# A nanobody against a non-haem dioxygenase N-terminal domain-containing protein

Target sequence: MGIEYKIKFVMPMDFDPSALLRKLPSPIERSAMAEIYNYAVESDGFYFVDHLVNREIASVALRLFIDEALTHSPSIQIIEP

Starting nanobody, numbered sequentially rather than by an antibody scheme: QVQLVESGGGLVQAGGSLRLSCGASGTIFSRLALGWYRQASGKQRELVASITSRGITNYADSVKGRFTISRDNAKNTVYLQMNSLKPEDTAVYYCKALDVEGNEPNHYWGQGTQVTVSS

Folding the sequences together gives this model.
């Protein structure tokens, strides 16, 4: 349900997502975040889904995943999974 | 639980070759990203080479053209072929694995194997 993205990059051997995860926008009620967007950390990048519920919040989150990938690779691929 | 065991270190003359091996157990090997790090006495540990689960390699500038990382998923083993060895390559070499399970990147280290290159 929604628009899915696979953000492919070469994940560094010392990758630590904790700073990224702390920045992610969260609704006031935490249980509702997964209704707005969701993600997975995978060995070759990130999976992200925008559920089309709150496009502003989902867009901020998506941008943060893209920015994170670009800190580790000079180029990335964004494809539909 | 992921366990990593290195082997193949030793003493070698400059210009010589060694092949390091790292066997992994406790997870699906084909999912791992794998790397070799080294730490010379009094220096910080540095990445030497890495190979992703899809086989994409990366090398430190100081070893490009001399070292080759490879993986054999059937044997659950990652290798570092070290050619044209120099005294500056003397270090403890560590195997490292990155395993992404349950959306959590987990980092595992081997015990290290000593490589000594005599002039």
């Amino acid at each position: 349900m929604g628009i899915e993205y696979k953000i492919k990059f070469v994940m560094p051997m010392d990758f630590d997502p904790s700073a990224l995860l702390r920045k992610l926008p969260s609704p006031i009620e935490r249980s509702a975040m997964a209704e707005i967007y969701n993600y997975a950390v995978e060995s070759d990048g990130f999976y992200f889904v925008d559920h089309l519920v709150n496009r502003e919040i989902a867009s901020v989150a998506l941008r943060l995943f893209i920015d994170e990938a670009l800190t580790h690779s000079p180029s990335i691929q964004i494809i539909e999974p | 639980q992921v366990q990593l065991v290195e082997s193949g270190g030793g003493l070698v003359q400059a210009g010589g070759s060694l092949r390091l091996s790292c066997g992994a157990s406790g997870t699906i090997f084909s999912r791992l990203a794998l790397g070799w790090y080294r730490q010379a006495s009094g220096k910080q540990r540095e990445l030497v080479a890495s190979i992703t689960s899809r086989g994409i390699t990366n090398y430190a500038d100081s070893v490009k053209g001399r070292f080759t990382i490879s993986r054999d998923n059937a044997k659950n083993t990652v290798y570092l072929q070290m050619n044209s060895l120099k005294p500056e390559d003397t270090a403890v070499y560590y195997c490292k694995a990155l395993d992404v399970e349950g959306n959590e990147p987990n980092h595992y280290w081997g015990q290290g194997t000593q490589v000594t290159v005599s002039s």

Every structure and effect described here is a computed prediction, not a measurement.

## The binder's CDR loops around target M13

Problem: Is it true that the binder replacements T52->M and P105->W would leave predicted binding unaffected?

Solution: No, it would drop. In the starting design, our template, T52 in CDR2 grazes target V10, while P105 in CDR3 rests against target F15 and P17. The variant has no reliable pose, so its contacts are unknown. Both new side chains are larger and may crowd the interface.

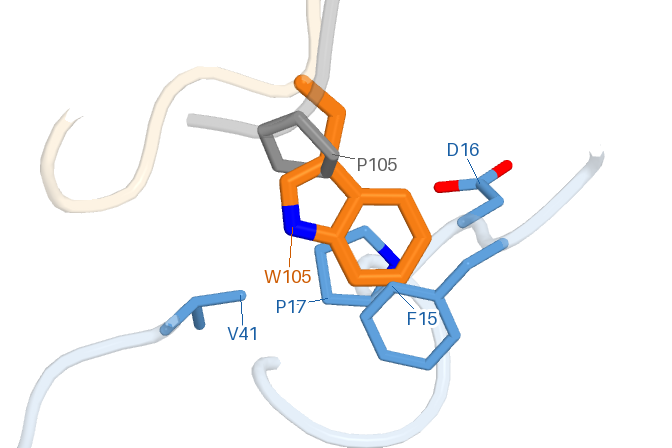
P105->W overlaid on the template's pose near target F15 and P17, with the old side chain gray, the new one orange and target residues blue. Only one of the repeated predictions is pictured each time, with dashes for its possible hydrogen bonds; the description keeps to bonds found in a majority of the models.

Problem: Determine whether predicted binding rises after A33->F, G35->I and R54->I.

Solution: No, it falls. A33 and G35 in CDR1 skim target M13, and R54 in CDR2 forms a salt bridge with target D44. The model cannot place the variant confidently. Isoleucine cannot keep that bridge, and the added CDR1 bulk may be hard to accommodate.

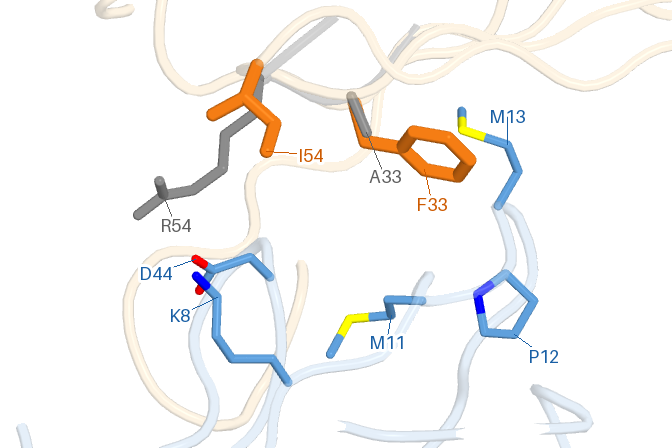
R54->I and A33->F overlaid on the template's pose, with target K8, M13 and D44.

Problem: Is predicted binding lower or higher after T52->Q, S53->D and L98->T?

Solution: Lower, and the template stands. S53 hydrogen-bonds to target S43, and L98 in CDR3 lies against target M11 and M13. No dependable pose emerges. Threonine offers those methionines less nonpolar surface, and aspartate may be repelled by nearby target D44.

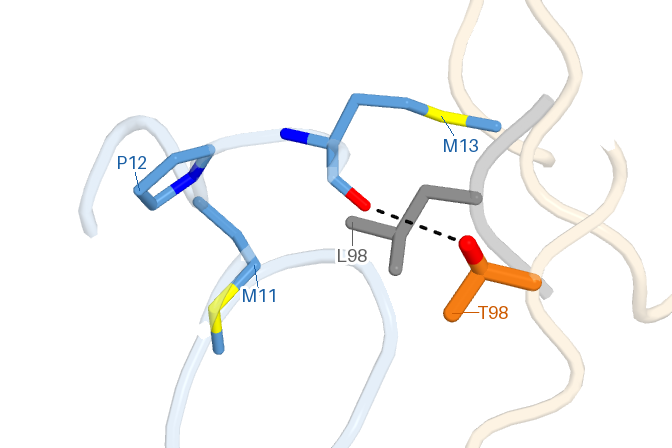
L98->T beside target M11, P12 and M13.

Problem: Do L98->M and H107->I disrupt the predicted association?

Solution: Yes, it weakens, and the pose becomes uncertain. H107 in CDR3 touches target D14 and hydrogen-bonds to the backbone of target M13 and F15. Isoleucine's side chain cannot form such bonds, a plausible cost, although the more flexible methionine at 98 may also contribute.

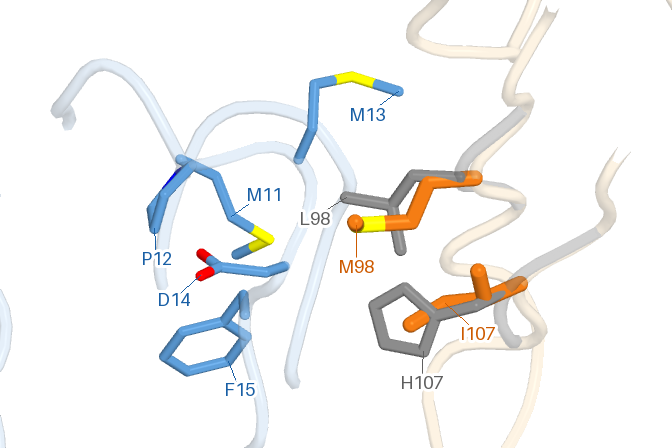
L98->M and H107->I overlaid on the template's pose, along target M11 to F15.

Problem: Is it true that T52->H and L98->N would leave predicted binding unaffected?

Solution: No, it would drop, with no trustworthy pose. Asparagine is about leucine's size but polar, so it probably suits target M11 and M13 poorly. Histidine also puts a ring where T52 only brushes target V10.

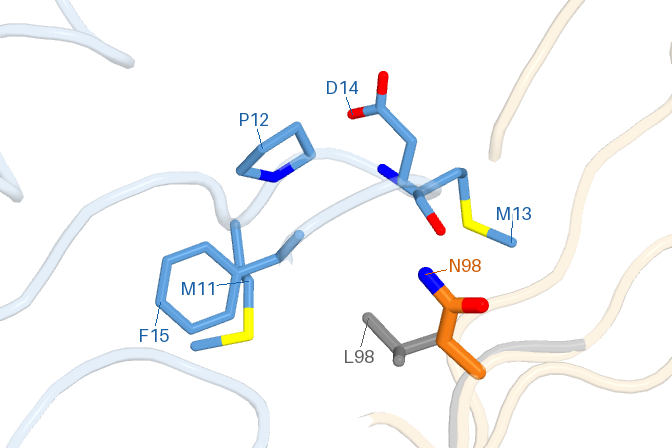
L98->N overlaid on the template's pose, near target M11 and M13.

## The contacts with target M11, K8 and D44

Problem: Determine whether predicted binding rises after A33->V and R54->E.

Solution: Yes, it rises greatly, and this variant becomes the template. Where A33 only skimmed target M13, valine nestles against both M11 and M13. R54 paired with target D44 but sat near the positive target K8; glutamate reverses this, bridging to K8 while lying against the like-charged D44. Meanwhile, L98 loses target M11, and H107 loses its bond to target M13. Better nonpolar filling, the new charge pairing or both could explain the gain.

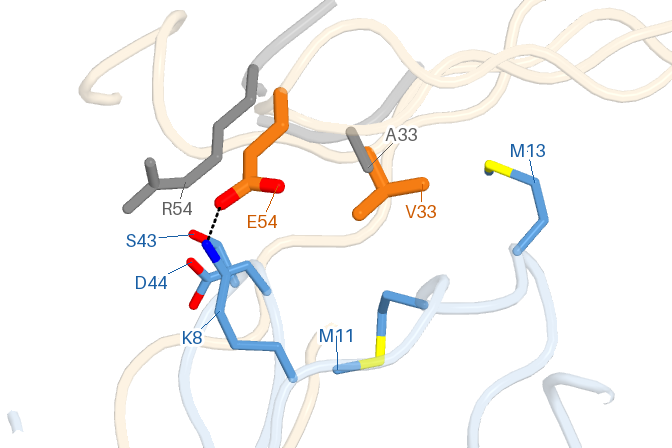
R54->E and A33->V, with target K8, M11, M13 and D44.

Problem: Is predicted binding lower or higher after R31->S, V33->M and G102->Y?

Solution: Much lower. Position 31 still grazes target S43, and M33 still meets target M11 and M13, but Y102 makes no lasting contact where glycine brushed target V41. Elsewhere, the binder's Y37 loses target M13 and its I56 loses target V10. The longer residue at 33 may unsettle these neighbours, or CDR3 may need glycine's flexibility.

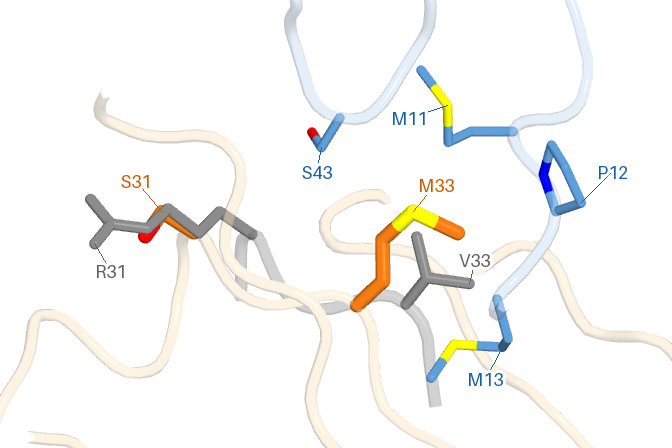
V33->M and R31->S, with target M11, M13 and S43.

## CDR3 along the target's Y39 to V41 strand

Problem: Do T52->F, I56->Y and N103->V disrupt the predicted association?

Solution: Yes, severely, leaving no credible pose. In the template, N103 leans on target Y39 and hydrogen-bonds to the backbone of target V41, which valine's side chain cannot do. Two aromatic rings also arrive near target V10, where T52 and I56 may leave little room.

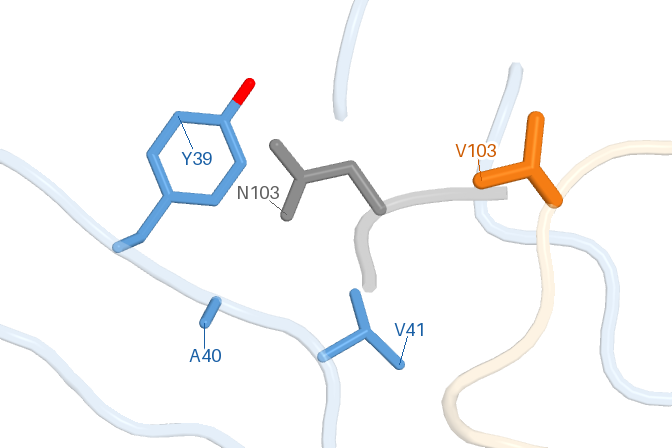
N103->V overlaid on the template's pose, beside target Y39, A40 and V41.

Problem: Is it true that G102->Y and P105->D would leave predicted binding unaffected?

Solution: No, it would drop sharply, with the pose unresolved. Aspartate puts a charge where P105 meets the nonpolar ring of target P17. Tyrosine at 102, beside target V41, also featured in an earlier large loss, so either replacement could be responsible.

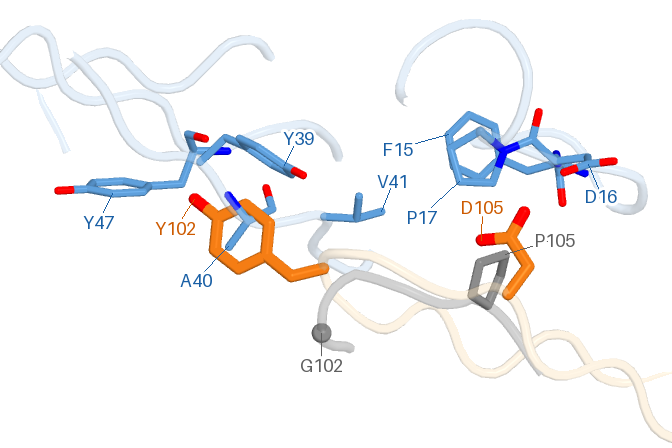
G102->Y and P105->D overlaid on the template's pose, with target F15, P17 and V41.

Problem: Determine whether predicted binding rises after T52->I, L98->Y and G102->N.

Solution: No, it falls steeply, and no convincing complex forms. Tyrosine may be too large for L98's place against target M13. The other replacements alter light contacts, T52 with target V10 and M11 and G102 with target V41, and their share is unknown.

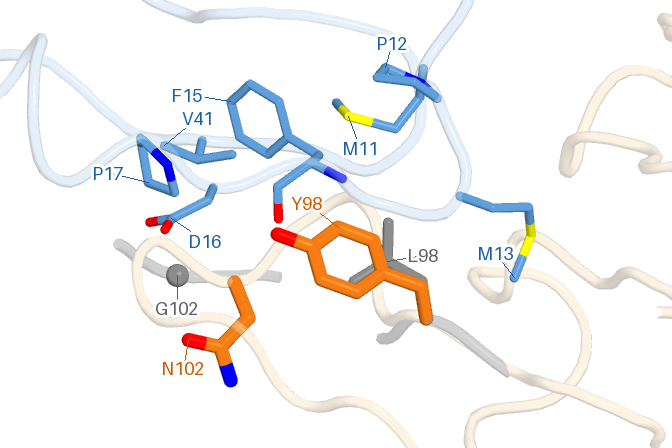
L98->Y and G102->N overlaid on the template's pose, with target M11, M13 and V41.

Problem: Is predicted binding lower or higher after T52->L and N103->A?

Solution: Far lower, with no secure placement. Like valine, alanine lacks the amide with which N103 can bond to the backbone of target V41. That suggests the amide matters, but both variants also change T52 near target V10, so its role is not isolated.

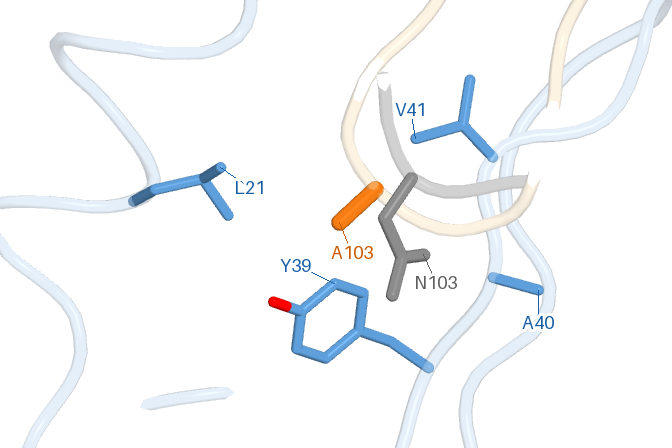
N103->A beside target Y39, A40 and V41.

## The nonpolar patches at target M13, F15 and P17

Problem: Do V33->I, L34->V and G102->M disrupt the predicted association?

Solution: Yes, it weakens. I33 keeps target M11 and M13, and position 34 still only grazes M13, while M102 finds no stable partner. The binder's H107 regains its bond to the backbone of target M13, but its Y37 loses that residue. As with methionine, a larger side chain at 33 accompanies the loss of Y37's contact, though G102 changes both times too.

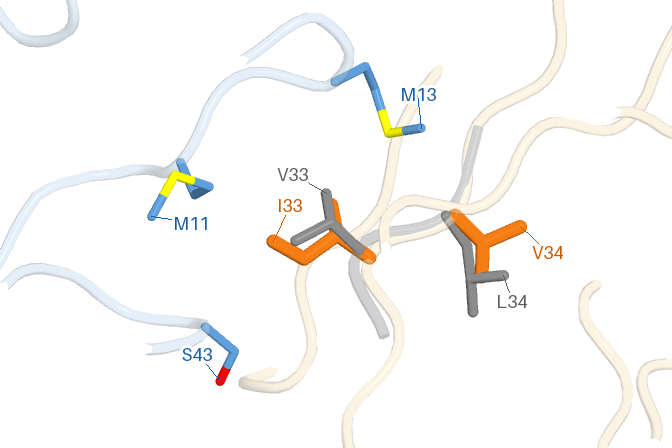
V33->I and L34->V, with target M11, M13 and S43.

Problem: Is it true that V33->N, E54->G and P105->L would leave predicted binding unaffected?

Solution: No, it would drop heavily, and the pose is undetermined. Asparagine brings polarity to target M11 and M13, and glycine gives up the salt bridge to target K8. These likely costs make it hard to judge leucine against target P17.

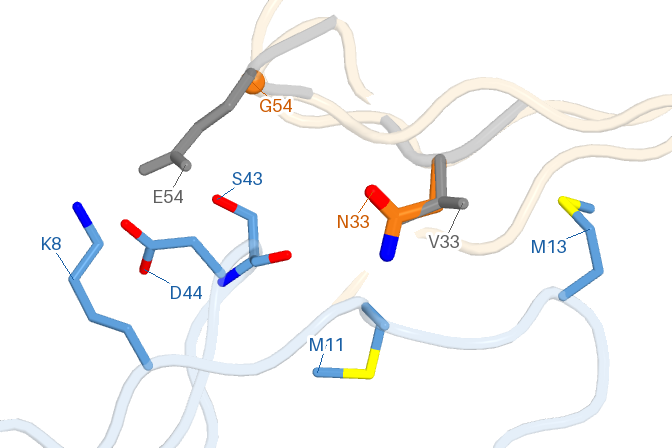
V33->N and E54->G overlaid on the template's pose, with target K8, M11, M13 and D44.

Problem: Determine whether predicted binding rises after S50->P, P105->V and N106->T.

Solution: Yes, it rises, and all three replacements enter the template. P50 in CDR2 keeps serine's contact with target M13 but is less polar. V105 reaches target F15 as well as P17, whereas the outgoing proline met only P17. Position 106 has no lasting contact before or after. L98 recovers target M11 and N103 now nestles against target V41, while V33 eases away from both methionines. Better nonpolar fit is a reasonable explanation, without credit to any single replacement.

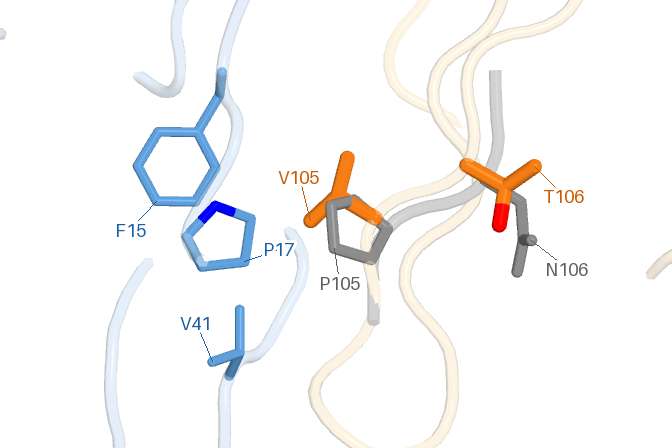
P105->V and N106->T, with target F15, P17 and V41.

Problem: Is predicted binding lower or higher after L34->D and V105->P?

Solution: Much lower, with no reliable pose. Restoring proline removes the valine lying against target F15 and P17, but earlier templates tolerated proline. L34 only skims target M13, yet this position usually points into a nanobody's core, so a buried charge may disturb the fold.

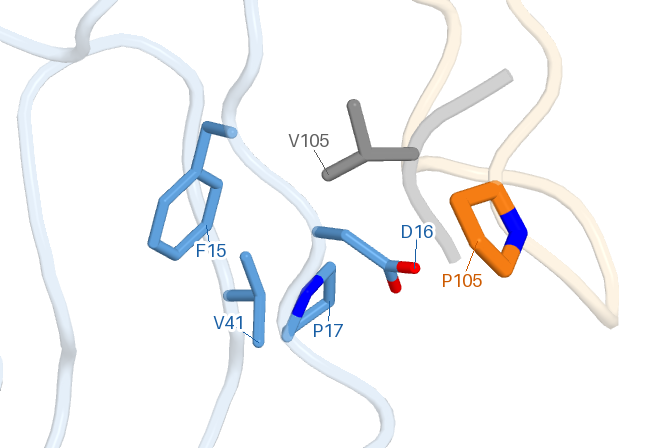
V105->P overlaid on the template's pose, near target F15 and P17.

Problem: Do V33->Y and E54->N disrupt the predicted association?

Solution: Yes, strongly, and the model settles on no clear pose. V33 now only brushes target M11, M13 and S43, but tyrosine may still overfill the space. In this template E54 lies against target D44 without bridging to K8, so asparagine would relieve a charge conflict. Those contacts do not explain the loss.

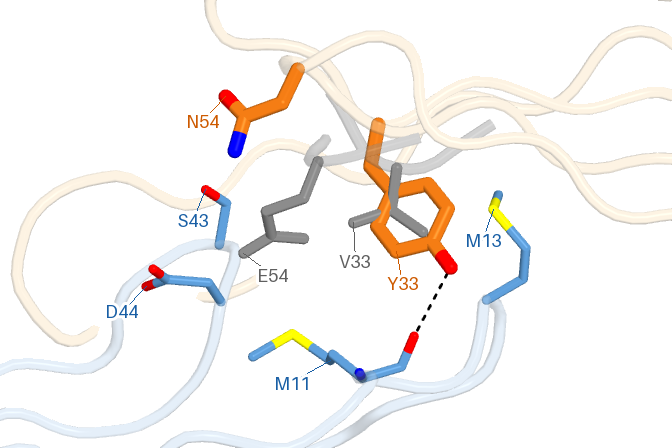
V33->Y and E54->N, with target M11, M13, S43 and D44.

Problem: Is it true that E54->I and V105->Y would leave predicted binding unaffected?

Solution: No, it would drop markedly, leaving the placement in doubt. Isoleucine sets a nonpolar group beside the charged target D44. Tyrosine, like tryptophan earlier, may be too bulky for the spot against target F15 and P17.

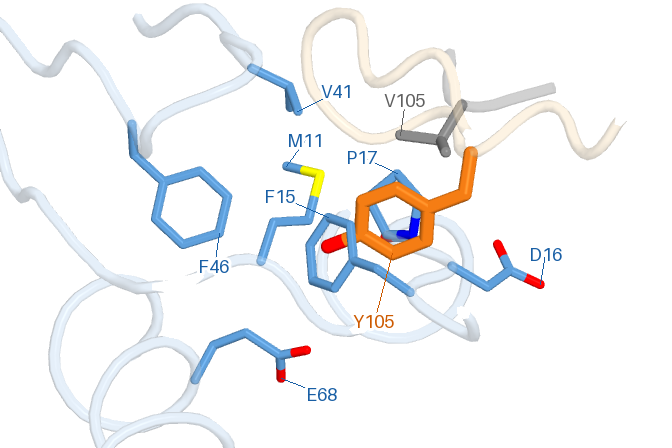
V105->Y overlaid on the template's pose, with target F15, D16, P17 and V41.

## CDR3 at the backbone of target M13 to F15

Problem: Determine whether predicted binding rises after L34->M, K96->S and L98->M.

Solution: No, it falls a long way, with no dependable pose. K96 lies along target M13 and hydrogen-bonds to its backbone, and serine is probably too short to do either. The new methionines may also alter L98's fit against target M11 and M13, or the core around L34.

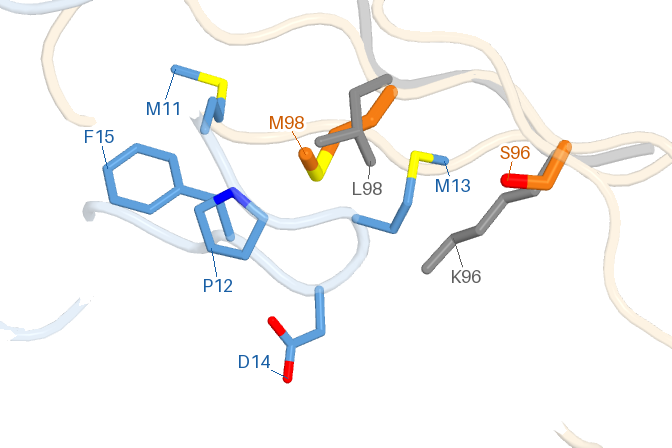
L98->M and K96->S overlaid on the template's pose, along target M11 to F15.

Problem: Is predicted binding lower or higher after P50->G and H107->W?

Solution: Far lower, and the variant cannot be placed with confidence. Glycine removes the ring that P50 presents to target M13. Tryptophan may be too large to reproduce H107's contact with target D14 and its bond to the backbone of target F15.

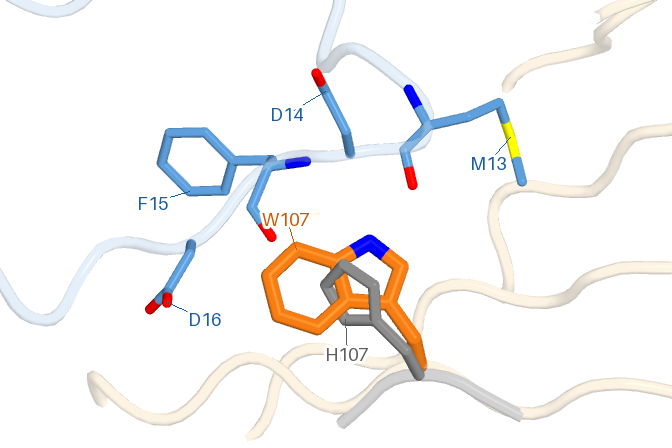
H107->W overlaid on the template's pose, beside target M13, D14 and F15.

## What this target wants from a binder

The best design carries A33->V, S50->P, R54->E, P105->V and N106->T. Its predicted binding is far better than the start's, and its modelled interface is moderately confident.

Final sequence: QVQLVESGGGLVQAGGSLRLSCGASGTIFSRLVLGWYRQASGKQRELVAPITSEGITNYADSVKGRFTISRDNAKNTVYLQMNSLKPEDTAVYYCKALDVEGNEVTHYWGQGTQVTVSS

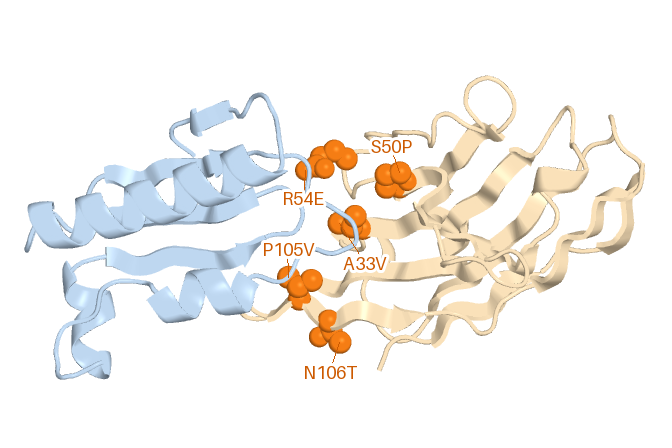
The final complex, with the target pale blue, the binder pale orange and side chains that differ from the start as orange spheres.

The predictions favor a nonpolar cradle for target M13, built from the binder's Y37, L47, P50, L98 and the stem of K96. Medium-sized nonpolar residues extend it: I56 at target V10, V100 at target M11 and V41 to S43, and V105 at target F15 and P17. Valine is the favored residue tried at 33, although its final contacts are light.

Around this patch they favor hydrogen-bonding side chains: K96, N103 and H107 to the backbone of target M13, V41 and F15 respectively, and S53 to target S43. Glutamate is favored at 54, though its final contacts do not explain why.

Every step changes several residues, so the cautions are inferences. The predictions disfavor aromatic bulk at 33, 98 and 105, polar residues facing the target's methionines, charge at 34 or 105, and the loss of the backbone-bonding side chains. They also favor leaving T52 and G102 alone, light as their contacts are.